Q: A tyrosine flanked by arginines and a lysine sits on the helical face of this target, a bacterial four helix bundle protein. Here is its sequence: MGEGFHEKLKRLIHEYIRLSYVHTKKYPADERFGLTSQDRRAAVSVMSNYVEGHGRIKIGSKQNFYEISFASLKESIYCRFLAQELLYITKEEYTKAFALKDEIAAMLYTTIKGLEKDKST

The starting minibinder, of 74 residues, reads: ELEELIKKYNEVDDKLANAEEVDKDFIDDFLDDMEELAKLLKKLEDEDDEEVEYYKEEIKSMNKLGKAMKKFFQ

Predicted complex (target, then binder):
Amino acid sequence: MGEGFHEKLKRLIHEYIRLSYVHTKKYPADERFGLTSQDRRAAVSVMSNYVEGHGRIKIGSKQNFYEISFASLKESIYCRFLAQELLYITKEEYTKAFALKDEIAAMLYTTIKGLEKDKST
Amino acid sequence: ELEELIKKYNEVDDKLANAEEVDKDFIDDFLDDMEELAKLLKKLEDEDDEEVEYYKEEIKSMNKLGKAMKKFFQ
């Protein structure tokens, strides 16, 4: 059997987090308490909230955590955008992170919309 | 002390940056590392030091990741 939707989403989020750790190592020491911390914490929050939402029973609770995961992803990629603009990472590195973000965002959106369909059924 | 904490933290940080696959062995090793980091932080619990606080917050984030990875087998 091939990889399921849930397993694929977890794998992509993990790869995004791994890439966050790779990229933020290139940020200057001055960013330790700033952009480095903000980027890493937001990236981790994508996974922690996704898994929390998946494990919840009540649809409203699942939706809340999935939406926090979605928001965390946007925060993380904005940090990565700023890092690229400040020349801490290359445009190519940013593009790789952005491509992962796009796929994760689409799958999170599908997950959230799937909950809305279930509520109406 | 702080140097020992930083050395262990950087080791775990490198493991995360290099982990292309997440399996049970990786998760178990990571959780063991989190317990080691917790022990090292406890030695510094009374320190009022900005750098100690930085690593405390970073390790807290790593713990959230560890808990999420542990749930992979639900």

How do they meet?

A: The binder's first helix lies against that tyrosine, the target's Tyr21, and offers acidic side chains to the target's Lys25 and Arg40. Its third helix runs from the target's Arg32 and Phe33, past Arg41, to a greasier patch at Met47 and Val51. All structures and binding effects here are computed, not measured.

Q: Each candidate alters the working design, the best binder so far. With the swaps Ala17Trp and Ala19Asp, would you call the result stronger or weaker?

A: Much weaker, by prediction. The binder's Ala17 rests on the target's Tyr21 and makes a backbone hydrogen bond to Arg18, while Ala19 makes one to His14. The candidate has no reliable bound structure. Tryptophan may be too bulky here, but the swaps cannot be separated.

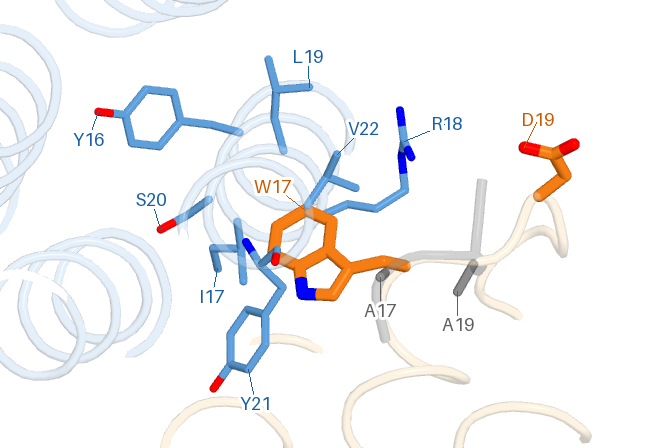
Ala17Trp and Ala19Asp laid onto the earlier pose near the target's Arg18, Tyr21 and Val22, with old side chains gray, new ones orange and target residues blue. Here and below, any dashes link polar atoms that lie close in one sampled model; the description keeps to bonds found in a majority of the models.

Q: Tell me plainly whether Ala19Asp, Glu57Lys, Lys64Arg and Lys71His help or harm binding.

A: They harm it badly in the model, which finds no convincing placement. Lysine at 57 would put a positive charge beside the target's Arg41, and histidine at 71 probably gives up a salt bridge to its Glu52. Either could contribute.

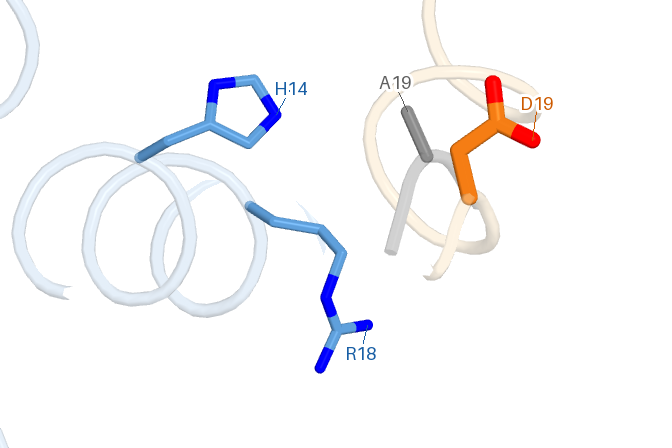
Ala19Asp with the target's His14 and Arg18.

Q: Do Asp13Glu and Phe72Leu favour or disfavour binding?

A: They are predicted to favour it, and this becomes the working design. The longer Glu13 keeps the salt bridge to the target's Arg40, leaves Tyr21, and packs on Lys25 instead of pairing with its charge. Leu72 retains phenylalanine's contacts with the target's Lys10 and Met47 and adds Val51, perhaps because a branched side chain fits that patch better. The binder's Glu58 also pairs with Arg40. The swaps share the credit.

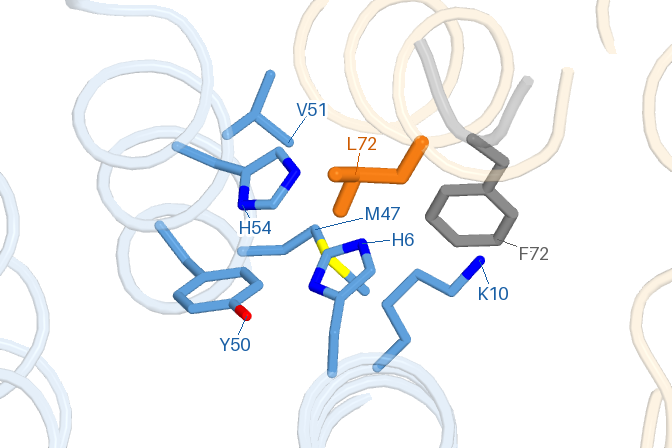
Phe72Leu among the target's Lys10, Met47 and Val51.

Q: Are Glu57Trp, Glu58Tyr, Ala68Phe and Leu72Glu expected to enhance or reduce affinity?

A: Expected to reduce it sharply, with no dependable pose. The binder's Glu58 had polar partners in the target's Ser37 and Arg40, and Ala68 and Leu72 lay against Met47 and Val51. Adding large rings and putting a charge on that hydrophobic patch are both plausible causes.

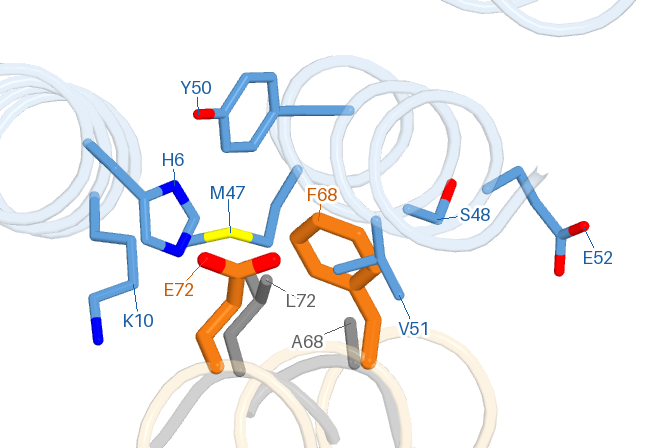
Leu72Glu and Ala68Phe laid onto the earlier pose beside the target's Lys10, Met47 and Val51.

Q: Were the binder to carry Tyr9Phe, Ala17Ile, Ala38Asp and Met62Phe, how would it fare?

A: Likely worse than the working design. Without its hydroxyl, the binder's residue 9 loses a hydrogen bond to the target's Arg40. Ile17 gains packing on Tyr21, Val22 and Lys25, Phe62 reaches Tyr21, and residue 38 stays off the interface. The binder's loop also loses contacts with the target's His14 and Arg18. Extra packing does not seem to repay the losses.

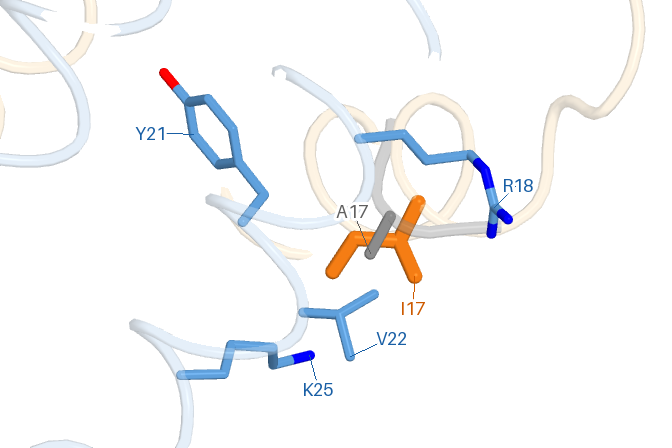
Ala17Ile with the target's Arg18, Tyr21, Val22 and Lys25.

Q: Describe how a candidate with Ala17Ile alone binds.

A: About as the working design does, in the prediction, so the swap is not adopted. Isoleucine keeps the backbone bond to the target's Arg18 and adds packing on Tyr21 and Val22, but the binder's Ala19 and Glu20 let go of His14 and Arg18. It looks like an even trade, which suggests the previous decline involves the other swaps.

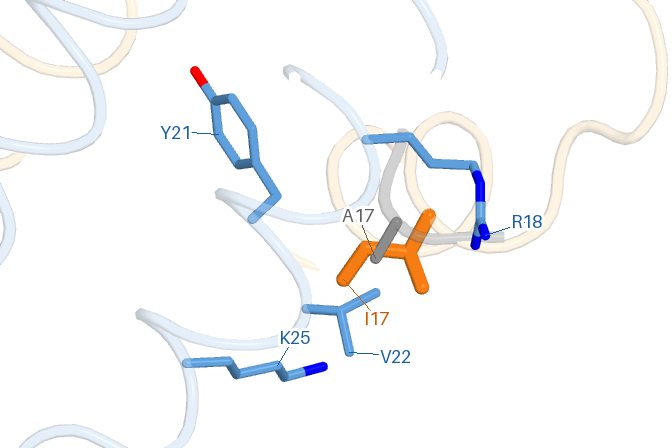
Ala17Ile beside the target's Tyr21 and Val22, with Arg18 and Lys25.

Q: With Ala17Ile, Glu53Lys, Glu57Gln and Ser61Asp, is the binder stronger or weaker?

A: Predicted stronger, and all four are carried forward. Ile17 packs as it did alone. Lys53, where glutamate had no lasting contact, lies against the target's Phe33. Residues 57 and 61 previously only brushed the target's Arg41; now Gln57 hydrogen bonds to it and Asp61 forms a salt bridge. Since Ile17 alone is neutral, the gain probably involves these third-helix swaps, though none is isolated.

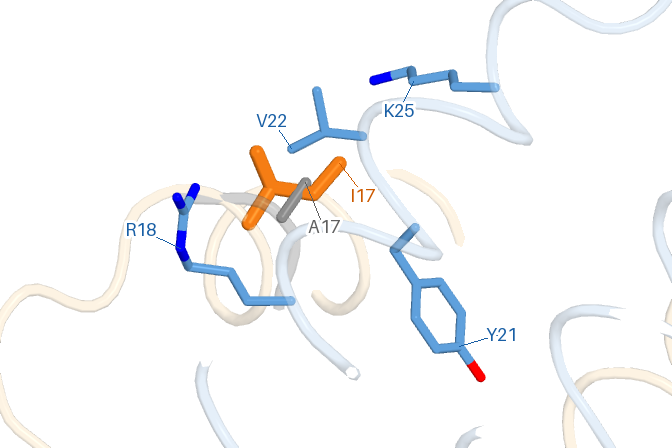
Ala17Ile facing the target's Arg18, Tyr21, Val22 and Lys25.

Q: Does Glu58Phe help or harm?

A: It harms predicted binding severely. The salt bridge to the target's Arg40 gives way to mere packing on Ser37. The binder's Gln57 also loses its bond to Arg41, and Leu72 slips off Met47. This single swap suggests that position 58 needs a side chain able to accept hydrogen bonds from arginine.

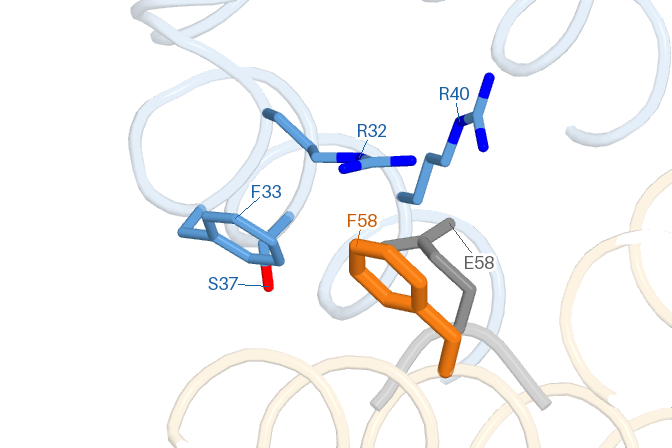
Glu58Phe with the target's Arg32, Phe33, Ser37 and Arg40.

Q: Comment on whether Ala19Tyr and Lys53Asp favour binding.

A: They disfavour it in the model. Tyrosine, like alanine, only grazes the target's Arg18, while Asp53 loses contact with Phe33. Lysine's long hydrocarbon stem can lie along a ring in a way that short aspartate cannot, which may explain the drop, although Tyr19 could contribute.

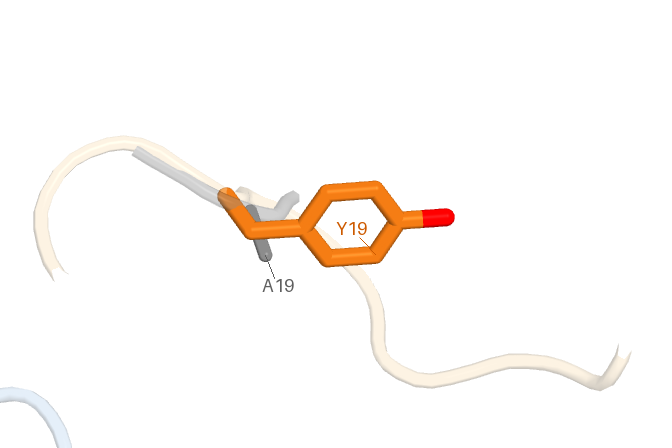
Ala19Tyr, with no target residue close enough to draw.

Q: Are Ala19Tyr and Lys64Asn expected to be affinity-enhancing or affinity-reducing?

A: Expected to be reducing. Tyr19 again makes little contact. The binder's Lys64 lies across the target's Val44 and Ser48 and hydrogen bonds to Ser45, whereas asparagine scarcely reaches that surface. Lost length is a plausible reason, but Tyr19 is present in both declines.

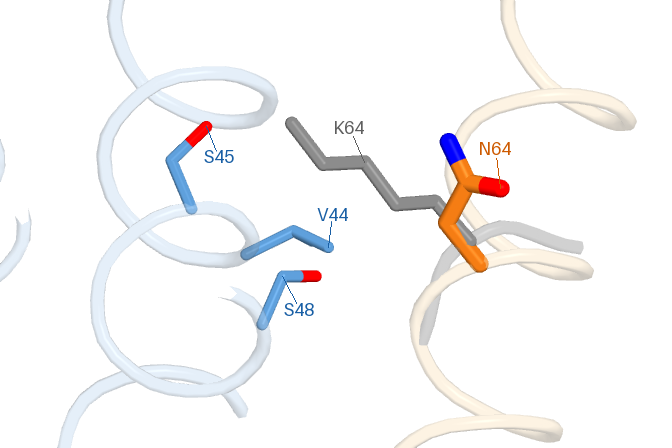
Lys64Asn with the target's Val44, Ser45 and Ser48.

Q: How would the binder fare with Ile17Asp, Gln57Ser, Asp61Tyr and Leu72Gln?

A: Likely far worse, and no credible complex emerges. Polar groups replace hydrophobic ones at 17 and 72, while the swaps at 57 and 61 remove both polar partners of the target's Arg41. Too much changes to blame any one.

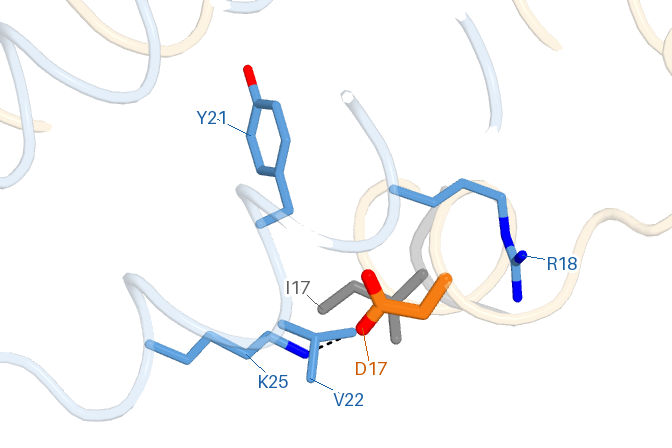
Ile17Asp with the target's Arg18, Tyr21, Val22 and Lys25.

Q: Describe how the candidate with Ile17Val, Val22Thr, Glu51Lys and Met62Gln binds.

A: Far more weakly, by prediction, with its placement unresolved. The binder's Val22 had packed on the target's His14, and Met62 had only skimmed Tyr21. The most drastic change is at 51, where a salt bridge to the target's Arg32 would become a meeting of like charges. That is a suspicion only.

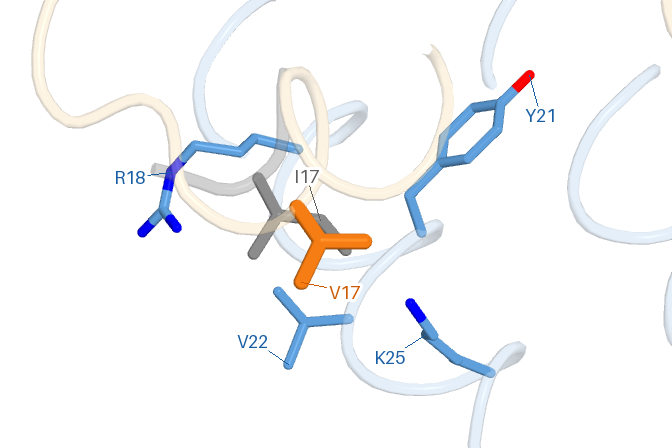
Ile17Val near the target's Arg18, Tyr21, Val22 and Lys25.

Q: If Glu58Gln were made, would you call the result stronger or weaker?

A: Stronger, as computed, and it becomes the working design. The salt bridge to the target's Arg40 is replaced by hydrogen bonds to both Ser37 and Arg40. An amide can donate as well as accept, so it may suit this pair better than a charge does. Elsewhere the binder's Glu13 packs on Tyr21 and Ala19 makes a backbone bond to Arg18, though Gln57 releases Arg41.

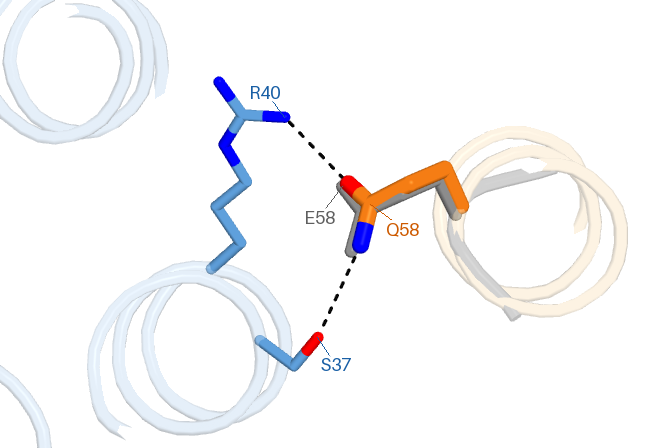
Glu58Gln with the target's Ser37 and Arg40.

Q: Tell me whether Gln58Glu and Lys64Leu help or harm.

A: They are predicted to harm. Glu58 restores the salt bridge to the target's Arg40 but loses Ser37. Leu64 still covers Val44 and Ser48 but cannot hydrogen bond to Ser45. Undoing the gain at 58 could account for the decline, so leucine's own effect is unclear.

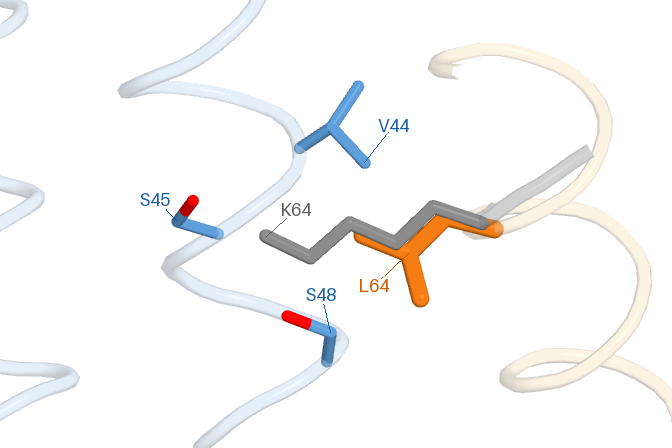
Lys64Leu with the target's Val44, Ser45 and Ser48.

Q: Do Tyr9Met, Val22Leu, Gln58Met and Ala68Met favour or disfavour binding?

A: They strongly disfavour it in the model, which settles on no trustworthy arrangement. Methionines at 9 and 58 cannot replace the hydrogen bonds to the target's Arg40. The other swaps add bulk against its His14 and Ser48, which may also matter.

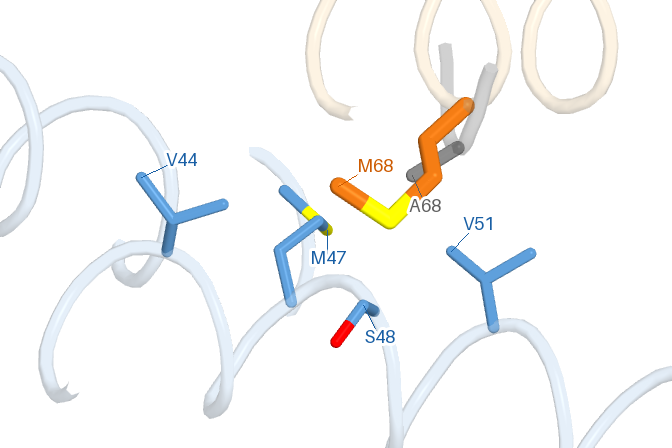
Ala68Met among the target's Val44, Met47, Ser48 and Val51.

Q: Are Glu51Trp and Lys64Arg expected to enhance or reduce affinity?

A: Expected to reduce it greatly, leaving the bound structure uncertain. Tryptophan removes the acid that pairs with the target's Arg32. Arginine keeps lysine's charge but brings a broader tip to Val44, Ser45 and Ser48. Both positions also change in earlier poor candidates, so neither is cleared.

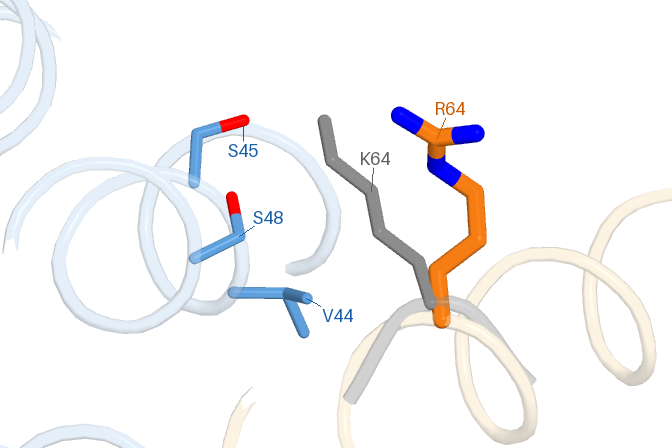
Lys64Arg laid onto the earlier pose by the target's Val44, Ser45 and Ser48.

Q: Were the binder to carry Val22Ala, how would it fare?

A: Likely on par, so valine stays. Alanine still packs on the target's His14, suggesting that a small side chain suffices. The binder's Ala68 gains contact with Met47, while Ala19 loses its backbone bond to Arg18.

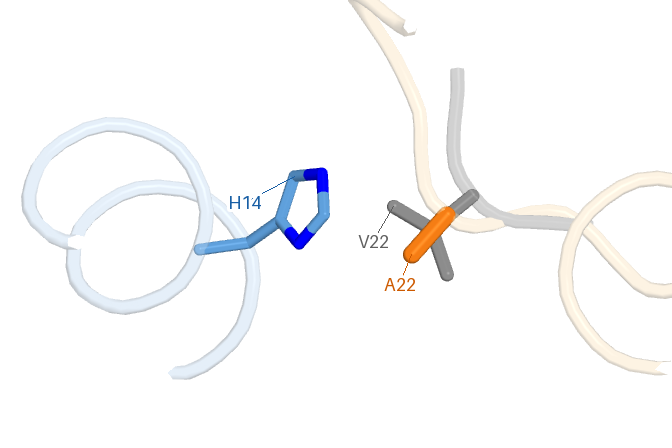
Val22Ala with the target's His14.

Q: Describe how the Met62Phe candidate binds.

A: Its modelled binding matches the working design's, and methionine stays. The ring packs on the target's Tyr21, which methionine hardly reaches, but the binder's Asp61 loses its salt bridge to Arg41 and Leu65 leaves Val44. These effects may cancel.

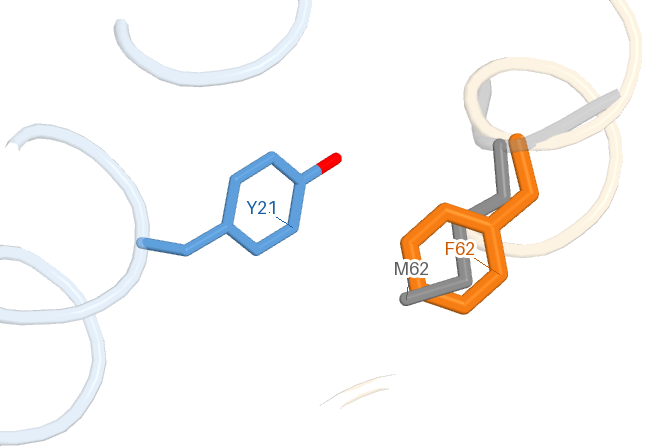
Met62Phe with the target's Tyr21.

Q: With Ile17Glu and Tyr55Trp, is the result stronger or weaker?

A: Predicted to be much weaker. Glu17 keeps isoleucine's contacts and adds a salt bridge to the target's Lys25, while Trp55, like tyrosine, only grazes Arg32. Those contacts do not explain the fall. Elsewhere, the binder's Lys53 loses Phe33 and Asp61 loses its salt bridge to Arg41, so a shift in fit may be responsible.

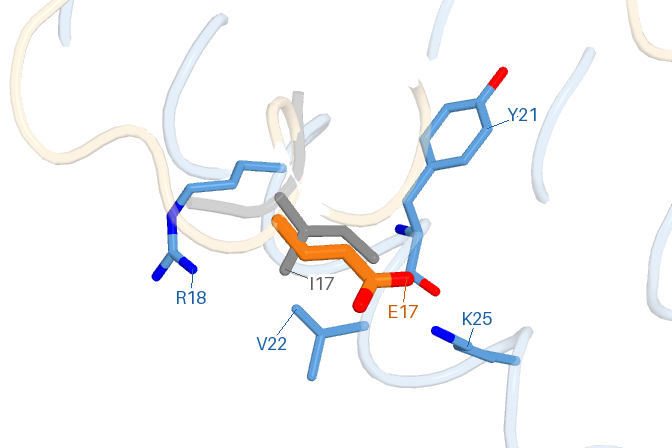
Ile17Glu with the target's Arg18, Tyr21, Val22 and Lys25.

Q: Which design comes out best overall?

A: The one carrying Asp13Glu, Ala17Ile, Glu53Lys, Glu57Gln, Glu58Gln, Ser61Asp and Phe72Leu. It is predicted to bind far better than the start, with a confidently modelled interface. Its sequence is: ELEELIKKYNEVEDKLINAEEVDKDFIDDFLDDMEELAKLLKKLEDEDDEEVKYYKQQIKDMNKLGKAMKKLFQ

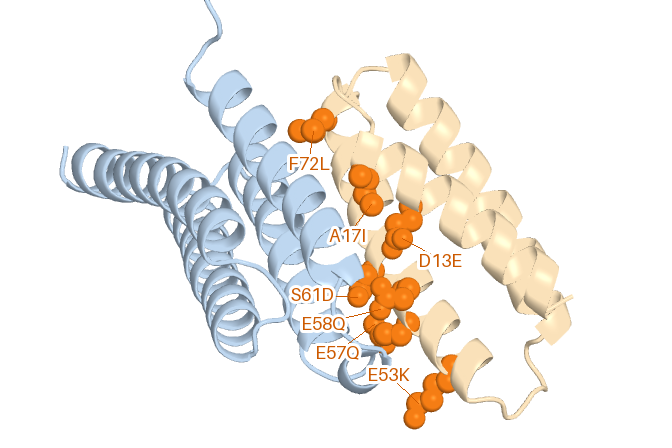
The whole final complex, with the target pale blue, the binder pale orange and side chains that differ from the start as orange spheres.

Q: What does this target want from a binder?

A: The predictions favor polar partners for its basic residues. The binder's Tyr9, Glu13 and Gln58 surround the target's Arg40. Position 58 has the clearest evidence: glutamine does better than glutamate, and phenylalanine much worse. Acids at binder positions 13 and 14 meet Lys25, one at 51 meets Arg32, and one at 61 meets Arg41.

Around these, the favored design covers the target's Tyr21 with Leu16 and Ile17, and its Phe33 with Lys53 and Tyr54. The binder's Leu65, small Ala68 and Leu72 line the stretch containing the target's Val44, Met47, Ser48 and Val51, with lysines at 64 and 71 reaching Ser45 and Glu52.

The predictions argue against removing the arginines' polar partners, putting polar groups at 72 or acids at 17, and adding bulk at 68, though most of those warnings come from combined swaps. Extra packing alone, as at 17 or 62, brings no predicted gain when other contacts slip.